# Tuning a nanobody against a gamma-butyrobetaine hydroxylase-like domain

The starting design is a 126-residue nanobody that lays its CDR3 along a strand of the target, while CDR1 and framework residues meet nearby loops. The target is a gamma-butyrobetaine hydroxylase-like N-terminal domain-containing protein from Acidithiobacillales, or possibly one domain of it.

Target sequence: MSDPRTQPLEIRPLMISRVMEVDWADGHTSRLTFEHLRVECPCAECKGHTPDQAQIVTGKEHVSVVEVVPVGHYAVQLHFSDGHNTGIFTWEYLRRLDAE

Starting design: EVQLVESGGGLVQPGGSLRLSCAASGRTSGIEQEAWYRQAPGKGRELVAGITRGGIIAYADSVKGRFTISRDNAKNTLYLQMNSLRPEDTAVYYCAAYYRPSDRPGGTPRPGAIYWGQGTLVTVSS

Numbering is sequential along each chain, with no antibody scheme. The binder's A35, A96, Y98 and I114 gather around target M15, whose backbone forms hydrogen bonds with binder Q33 and Y37. Binder G112 pairs its backbone with target I11, and binder P111 rests against target I11, V68 and P70. From the framework, R45 and W116 hydrogen-bond to target S81 and V66, respectively.

All structures and binding effects here are computed predictions, and none is a laboratory measurement. Each variant makes one mutation in the incumbent, the best design so far, and is compared with it.

## Q to N at position 33

What happens when this CDR1 amide is shortened by one carbon? The variant ranks far worse. Q33 hydrogen-bonds to the backbone of target M15 and leans on target I16, whereas the asparagine variant cannot be placed reliably on the target. The shorter side chain may fail to reach that backbone.

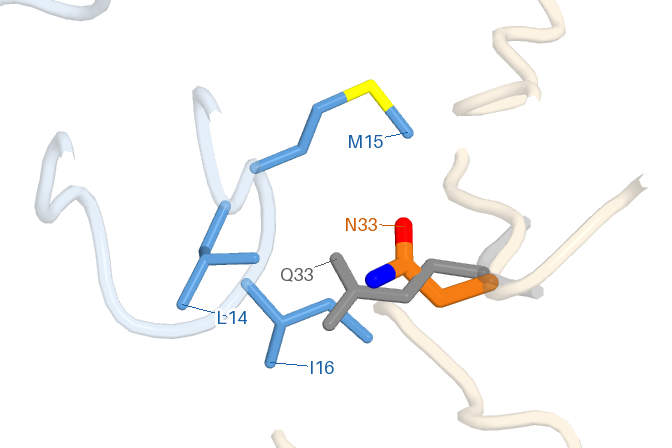
Q to N at position 33, with the old side chain gray, the new one orange, and target L14, M15 and I16 blue. Throughout, dashed lines are the polar contacts of just the one model drawn; the text counts only contacts that most of the models share.

## I to W at position 51

How does a large aromatic ring fare in CDR2? It is expected to reduce affinity. Both side chains only graze target I16, so the bulk adds no direct contact. Elsewhere, binder Q33 trades its contact with target I16 for a hydrogen bond to the P13 backbone, binder Y37 loses its bond to target S64, and binder Y98 leaves target L14. The cost seems to be indirect.

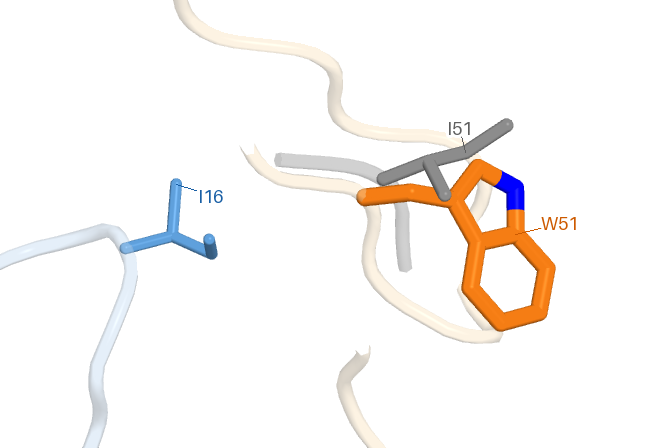
I to W at position 51, beside target I16.

## G to D at position 112

Does an acid in place of this CDR3 glycine matter? The ranking hardly moves, and the incumbent stays. The backbone bond to target I11 survives. Aspartate sits near the like charge of target E10, but binder R104 gains a salt bridge to that glutamate, so the effects may offset each other.

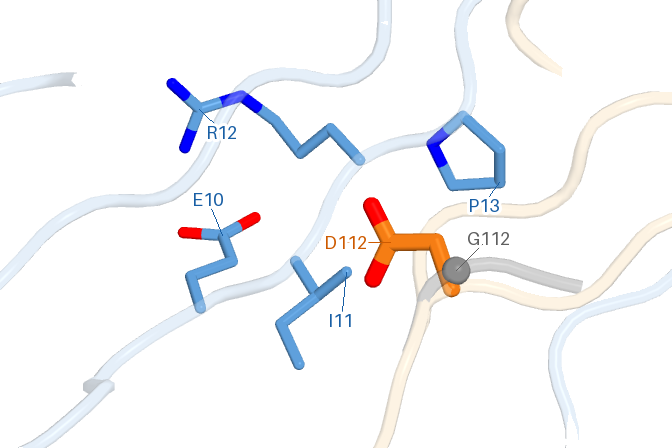
G to D at position 112, with target E10, I11, R12 and P13.

## I to V at position 114

What does trimming one carbon from this CDR3 residue do? A large reduction in affinity is expected. I114 lies against target P13 and M15, and with valine no dependable binding arrangement emerges. Isoleucine's exact shape probably matters on this nonpolar patch.

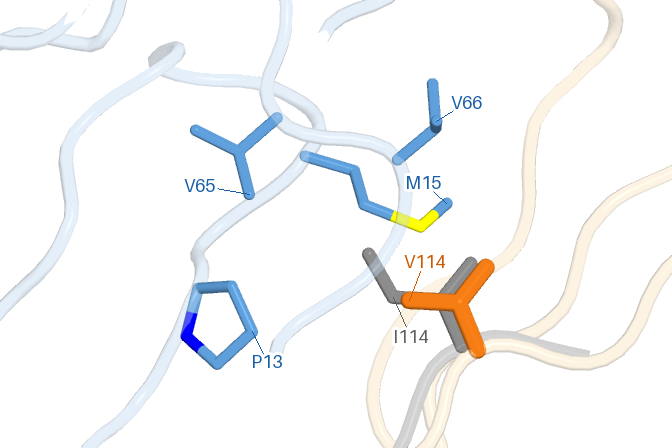
I to V at position 114, with target P13, M15, V65 and V66.

## G to V at position 50

What if this CDR2 glycine acquires a branched side chain? The design ranks far worse. G50 only brushes target I16, and the variant's position on the target is uncertain, so contacts do not explain the loss. Valine might crowd its neighbours within the nanobody.

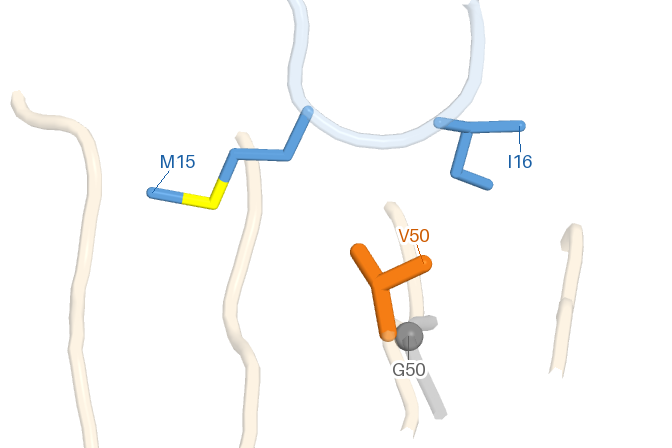
G to V at position 50, near target M15 and I16.

## A to F at position 96

How does phenylalanine do at the base of CDR3? It ranks far worse than alanine. Both touch target M15, but with the ring present, binder Y98 loses target R12 and L14, and binder Q33 shifts from target I16 toward P13 and M15. The added volume plausibly disturbs the residues around the methionine.

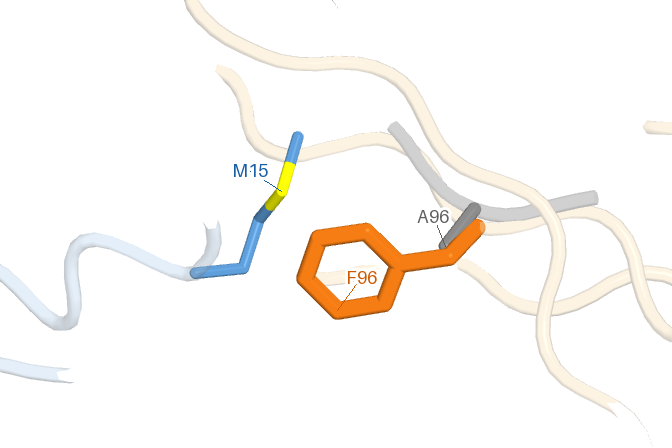
A to F at position 96, beside target M15.

## I to M at position 114

What comes of an unbranched side chain here? Methionine is expected to reduce affinity sharply. It keeps target M15 but exchanges target P13 for V66. Binder A96 also loses target M15, and binder Y98 loses target L14. Similar size and hydrophobicity are apparently not enough to replace isoleucine.

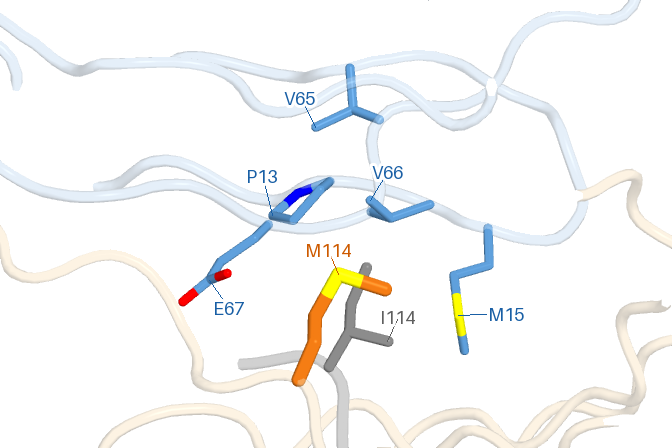
I to M at position 114, with target P13, M15, V65, V66 and E67.

## Y to F at position 98

Does removing this CDR3 hydroxyl make a difference? The variant ranks worse. Tyrosine spans target R12 through M15, while phenylalanine retains only P13. Binder A96 and I114 also lose target M15. No hydrogen bond from the hydroxyl to the target is seen, so it may instead help position the ring.

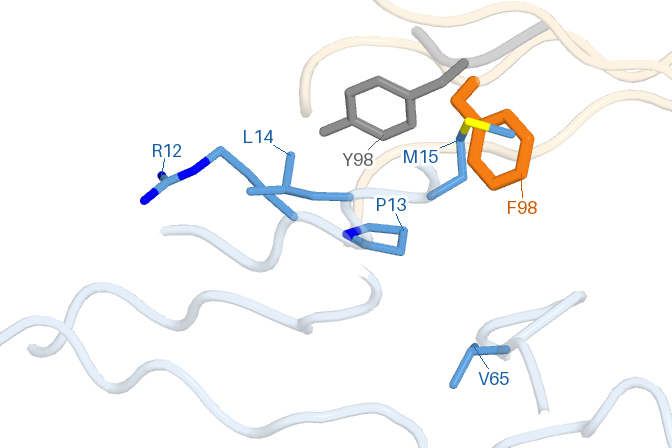
Y to F at position 98, with target R12, P13, L14, M15 and V65.

## Q to V at position 33

How does a small nonpolar residue compare with glutamine? Valine ranks far worse. It has no side-chain group to reproduce glutamine's hydrogen bond to the target M15 backbone, and the complex cannot be modelled with confidence. Like asparagine it is shorter than glutamine, which again suggests a need for reach.

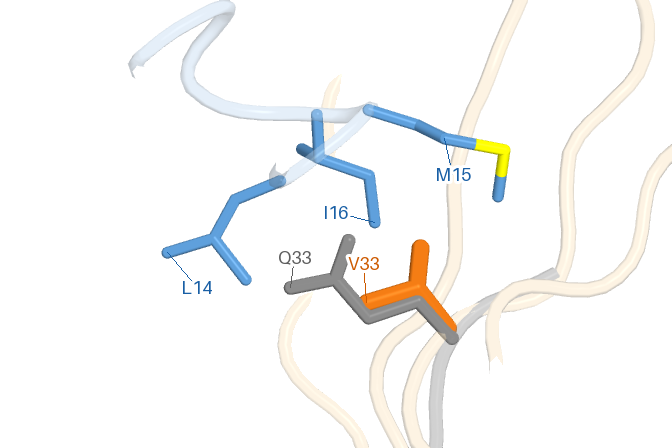
Q to V at position 33, with the variant laid onto the earlier design's pose beside target L14, M15 and I16.

## Q to E at position 33

What if the amide becomes an acid of the same length? This mutation is expected to enhance affinity, and the variant becomes the incumbent. E33 keeps glutamine's partners, adds contact with target L14, and hydrogen-bonds to the backbone of target I16 as well as M15. Binder Y37 lets go of target S64.

A carboxylate accepts hydrogen bonds through both oxygens, which suits a loop with exposed backbone NH groups. Glutamate probably combines that chemistry with the reach that asparagine and valine lack.

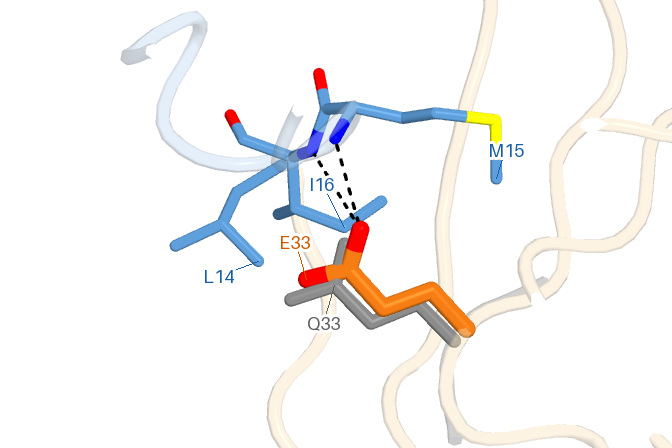
Q to E at position 33, with target L14, M15 and I16.

## G to Y at position 112

With E33 carried forward, how does tyrosine fare in CDR3? It ranks far worse. Y112 keeps the backbone bond to target I11, touches target E10 and R12, and hydrogen-bonds to E10. Meanwhile, binder A96 and I114 lose target M15, and binder P101 loses target E10. Those losses may contribute, though the contacts do not settle the cause.

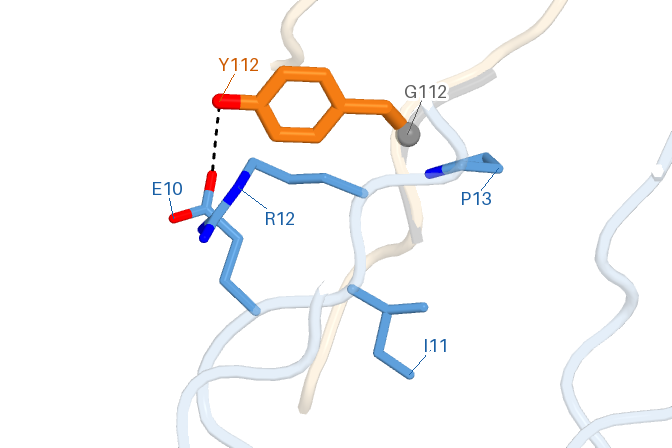
G to Y at position 112, with target E10, I11, R12 and P13.

## A to K at position 58

What does a positive charge in CDR2 do? Predicted affinity is essentially unchanged, so alanine stays. Lysine settles against target I16, which alanine only skims, but also approaches the positive charge of target R18. Repulsion may cancel the benefit of closer packing.

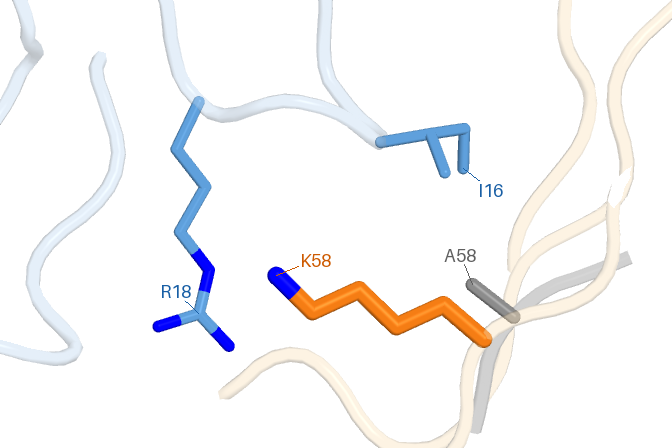
A to K at position 58, with target I16 and R18.

## I to W at position 114

How does the largest side chain fare here? The variant ranks far worse. In the incumbent, I114 touches target P13, M15 and V66. Tryptophan meets target L14 and M15 and hydrogen-bonds to the P13 backbone, but the nanobody shifts. Binder R45 loses its bonds to target S81, and binder A35 loses target M15. As with valine and methionine, the likely problem is shape.

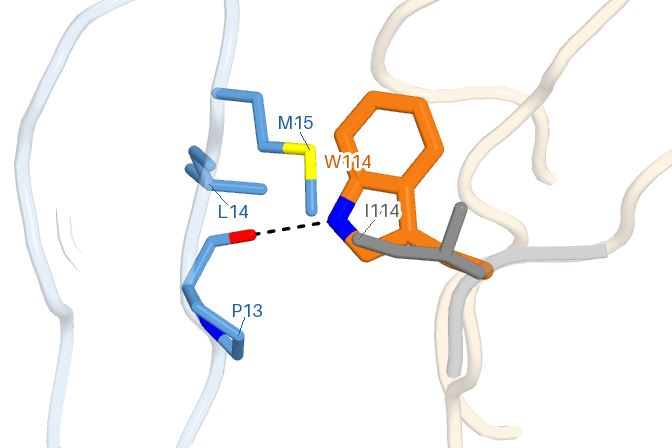
I to W at position 114, with the old binder laid onto the new pose beside target P13, L14 and M15.

## A to V at position 35

What follows from a modest enlargement in CDR1? Valine is expected to reduce affinity greatly. It keeps alanine's contact with target M15 and adds I16, while binder Y37 regains target S64 and binder P101 loses target E10. These changes do not explain so large a drop, although crowding near the methionine is possible.

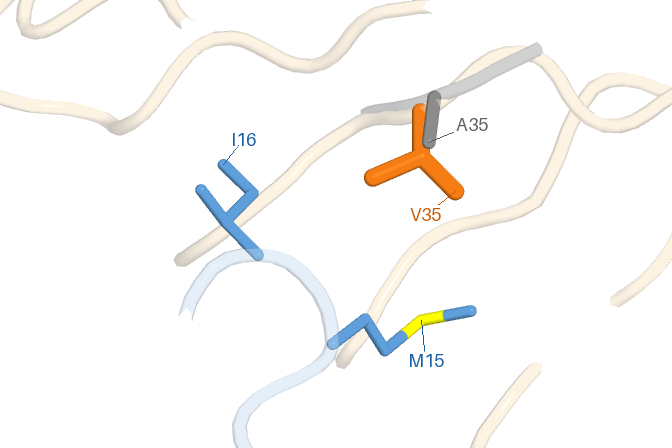
A to V at position 35, with target M15 and I16.

## G to W at position 112

What happens when tryptophan replaces this glycine? The two designs rank about level, and glycine is kept. W112 preserves the backbone bond to target I11, hydrogen-bonds to target E10 and covers target R12, P13 and L14. Binder E33, A96 and Y98 lose packing against target I16, M15 and L14, respectively, which may balance the gains.

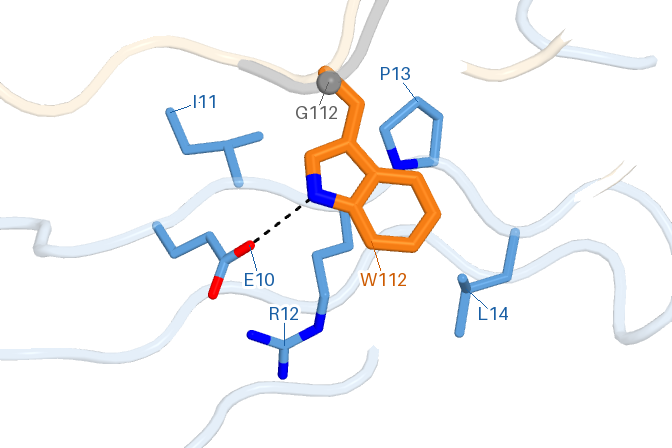
G to W at position 112, with target E10, I11, R12, P13 and L14.

## P to I at position 111

What does exchanging this CDR3 proline for isoleucine do? The variant ranks better and becomes the incumbent. I111 meets the same nonpolar target residues, I11, V68 and P70, but its neighbours change. Binder R110 gains a backbone bond with target L9, binder R104 touches that same leucine, and binder P109 reaches target W91, although binder P101 loses target E10.

Proline's ring restricts the backbone. Removing it plausibly lets the loop lie more closely along the target strand, while isoleucine still covers the hydrophobic patch.

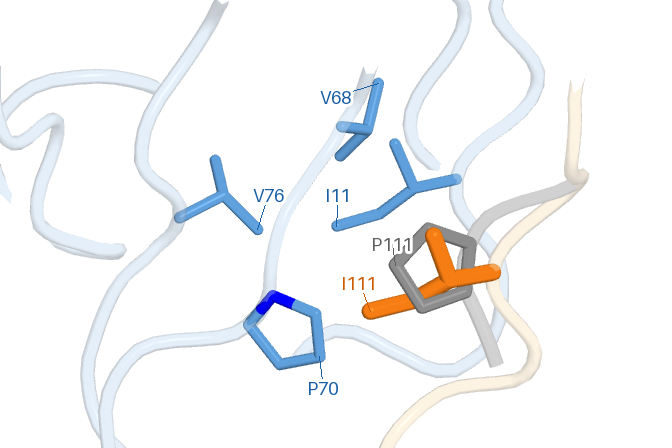
P to I at position 111, with target I11, V68, P70 and V76.

## G to L at position 112

With E33 and I111 in the binder, how does leucine fare here? It ranks far worse. The backbone bond to target I11 persists, leucine adds contact with target E10 and R12, and nothing is lost elsewhere. The contacts leave this result unexplained.

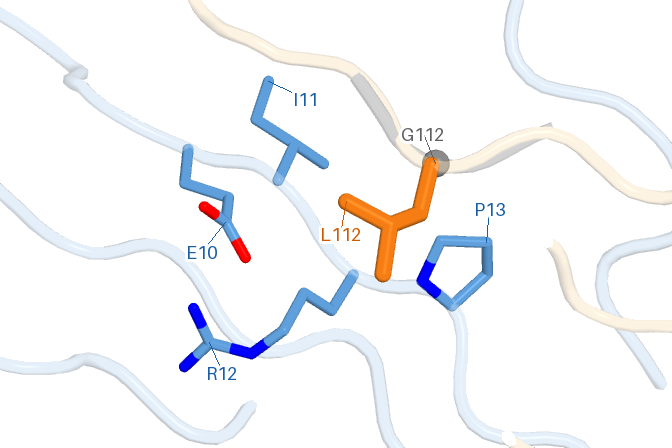
G to L at position 112, with target E10, I11, R12 and P13.

## The resulting design and what the target favors

The best design combines Q to E at position 33 with P to I at position 111. It ranks far better than the start, and its interface is predicted with confidence.

Final design: EVQLVESGGGLVQPGGSLRLSCAASGRTSGIEEEAWYRQAPGKGRELVAGITRGGIIAYADSVKGRFTISRDNAKNTLYLQMNSLRPEDTAVYYCAAYYRPSDRPGGTPRIGAIYWGQGTLVTVSS

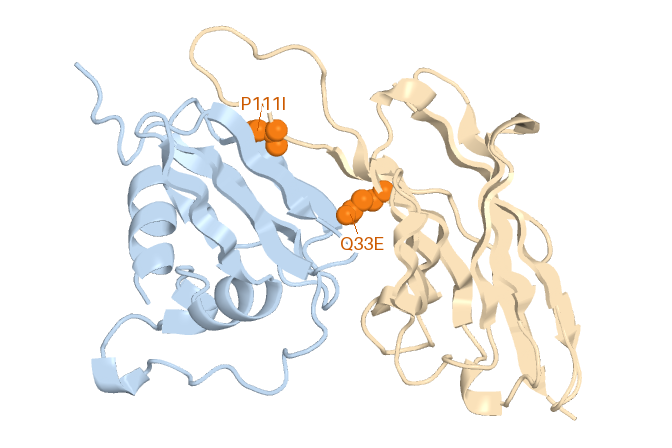
The whole final complex, with the target pale blue, the binder pale orange, and the mutated side chains E33 and I111 as orange spheres.

The predictions favor a close fit around target M15. Binder position 33 does best with glutamate, which reaches the backbone of target M15 and I16. Around the methionine, the preferred binder residues are small alanines at 35 and 96, tyrosine at 98 and branched isoleucine at 114, with Y37 alongside.

They also favor a CDR3 that follows the target strand. Binder R110 and G112 supply backbone pairing, hydrophobic I111 covers target I11, V68 and P70, and binder R100 and R110 form salt bridges with target E10. Framework R45 and W116 hold target S81 and V66, though no variant tests these arginines or this tryptophan directly.

In the binder, the predictions argue against shortening position 33, enlarging 35, 50, 51 or 96, removing the hydroxyl at 98, or reshaping 114. At 112, tyrosine and leucine fare badly while aspartate and tryptophan bring no clear gain, so size offers no simple rule and glycine remains the safest choice.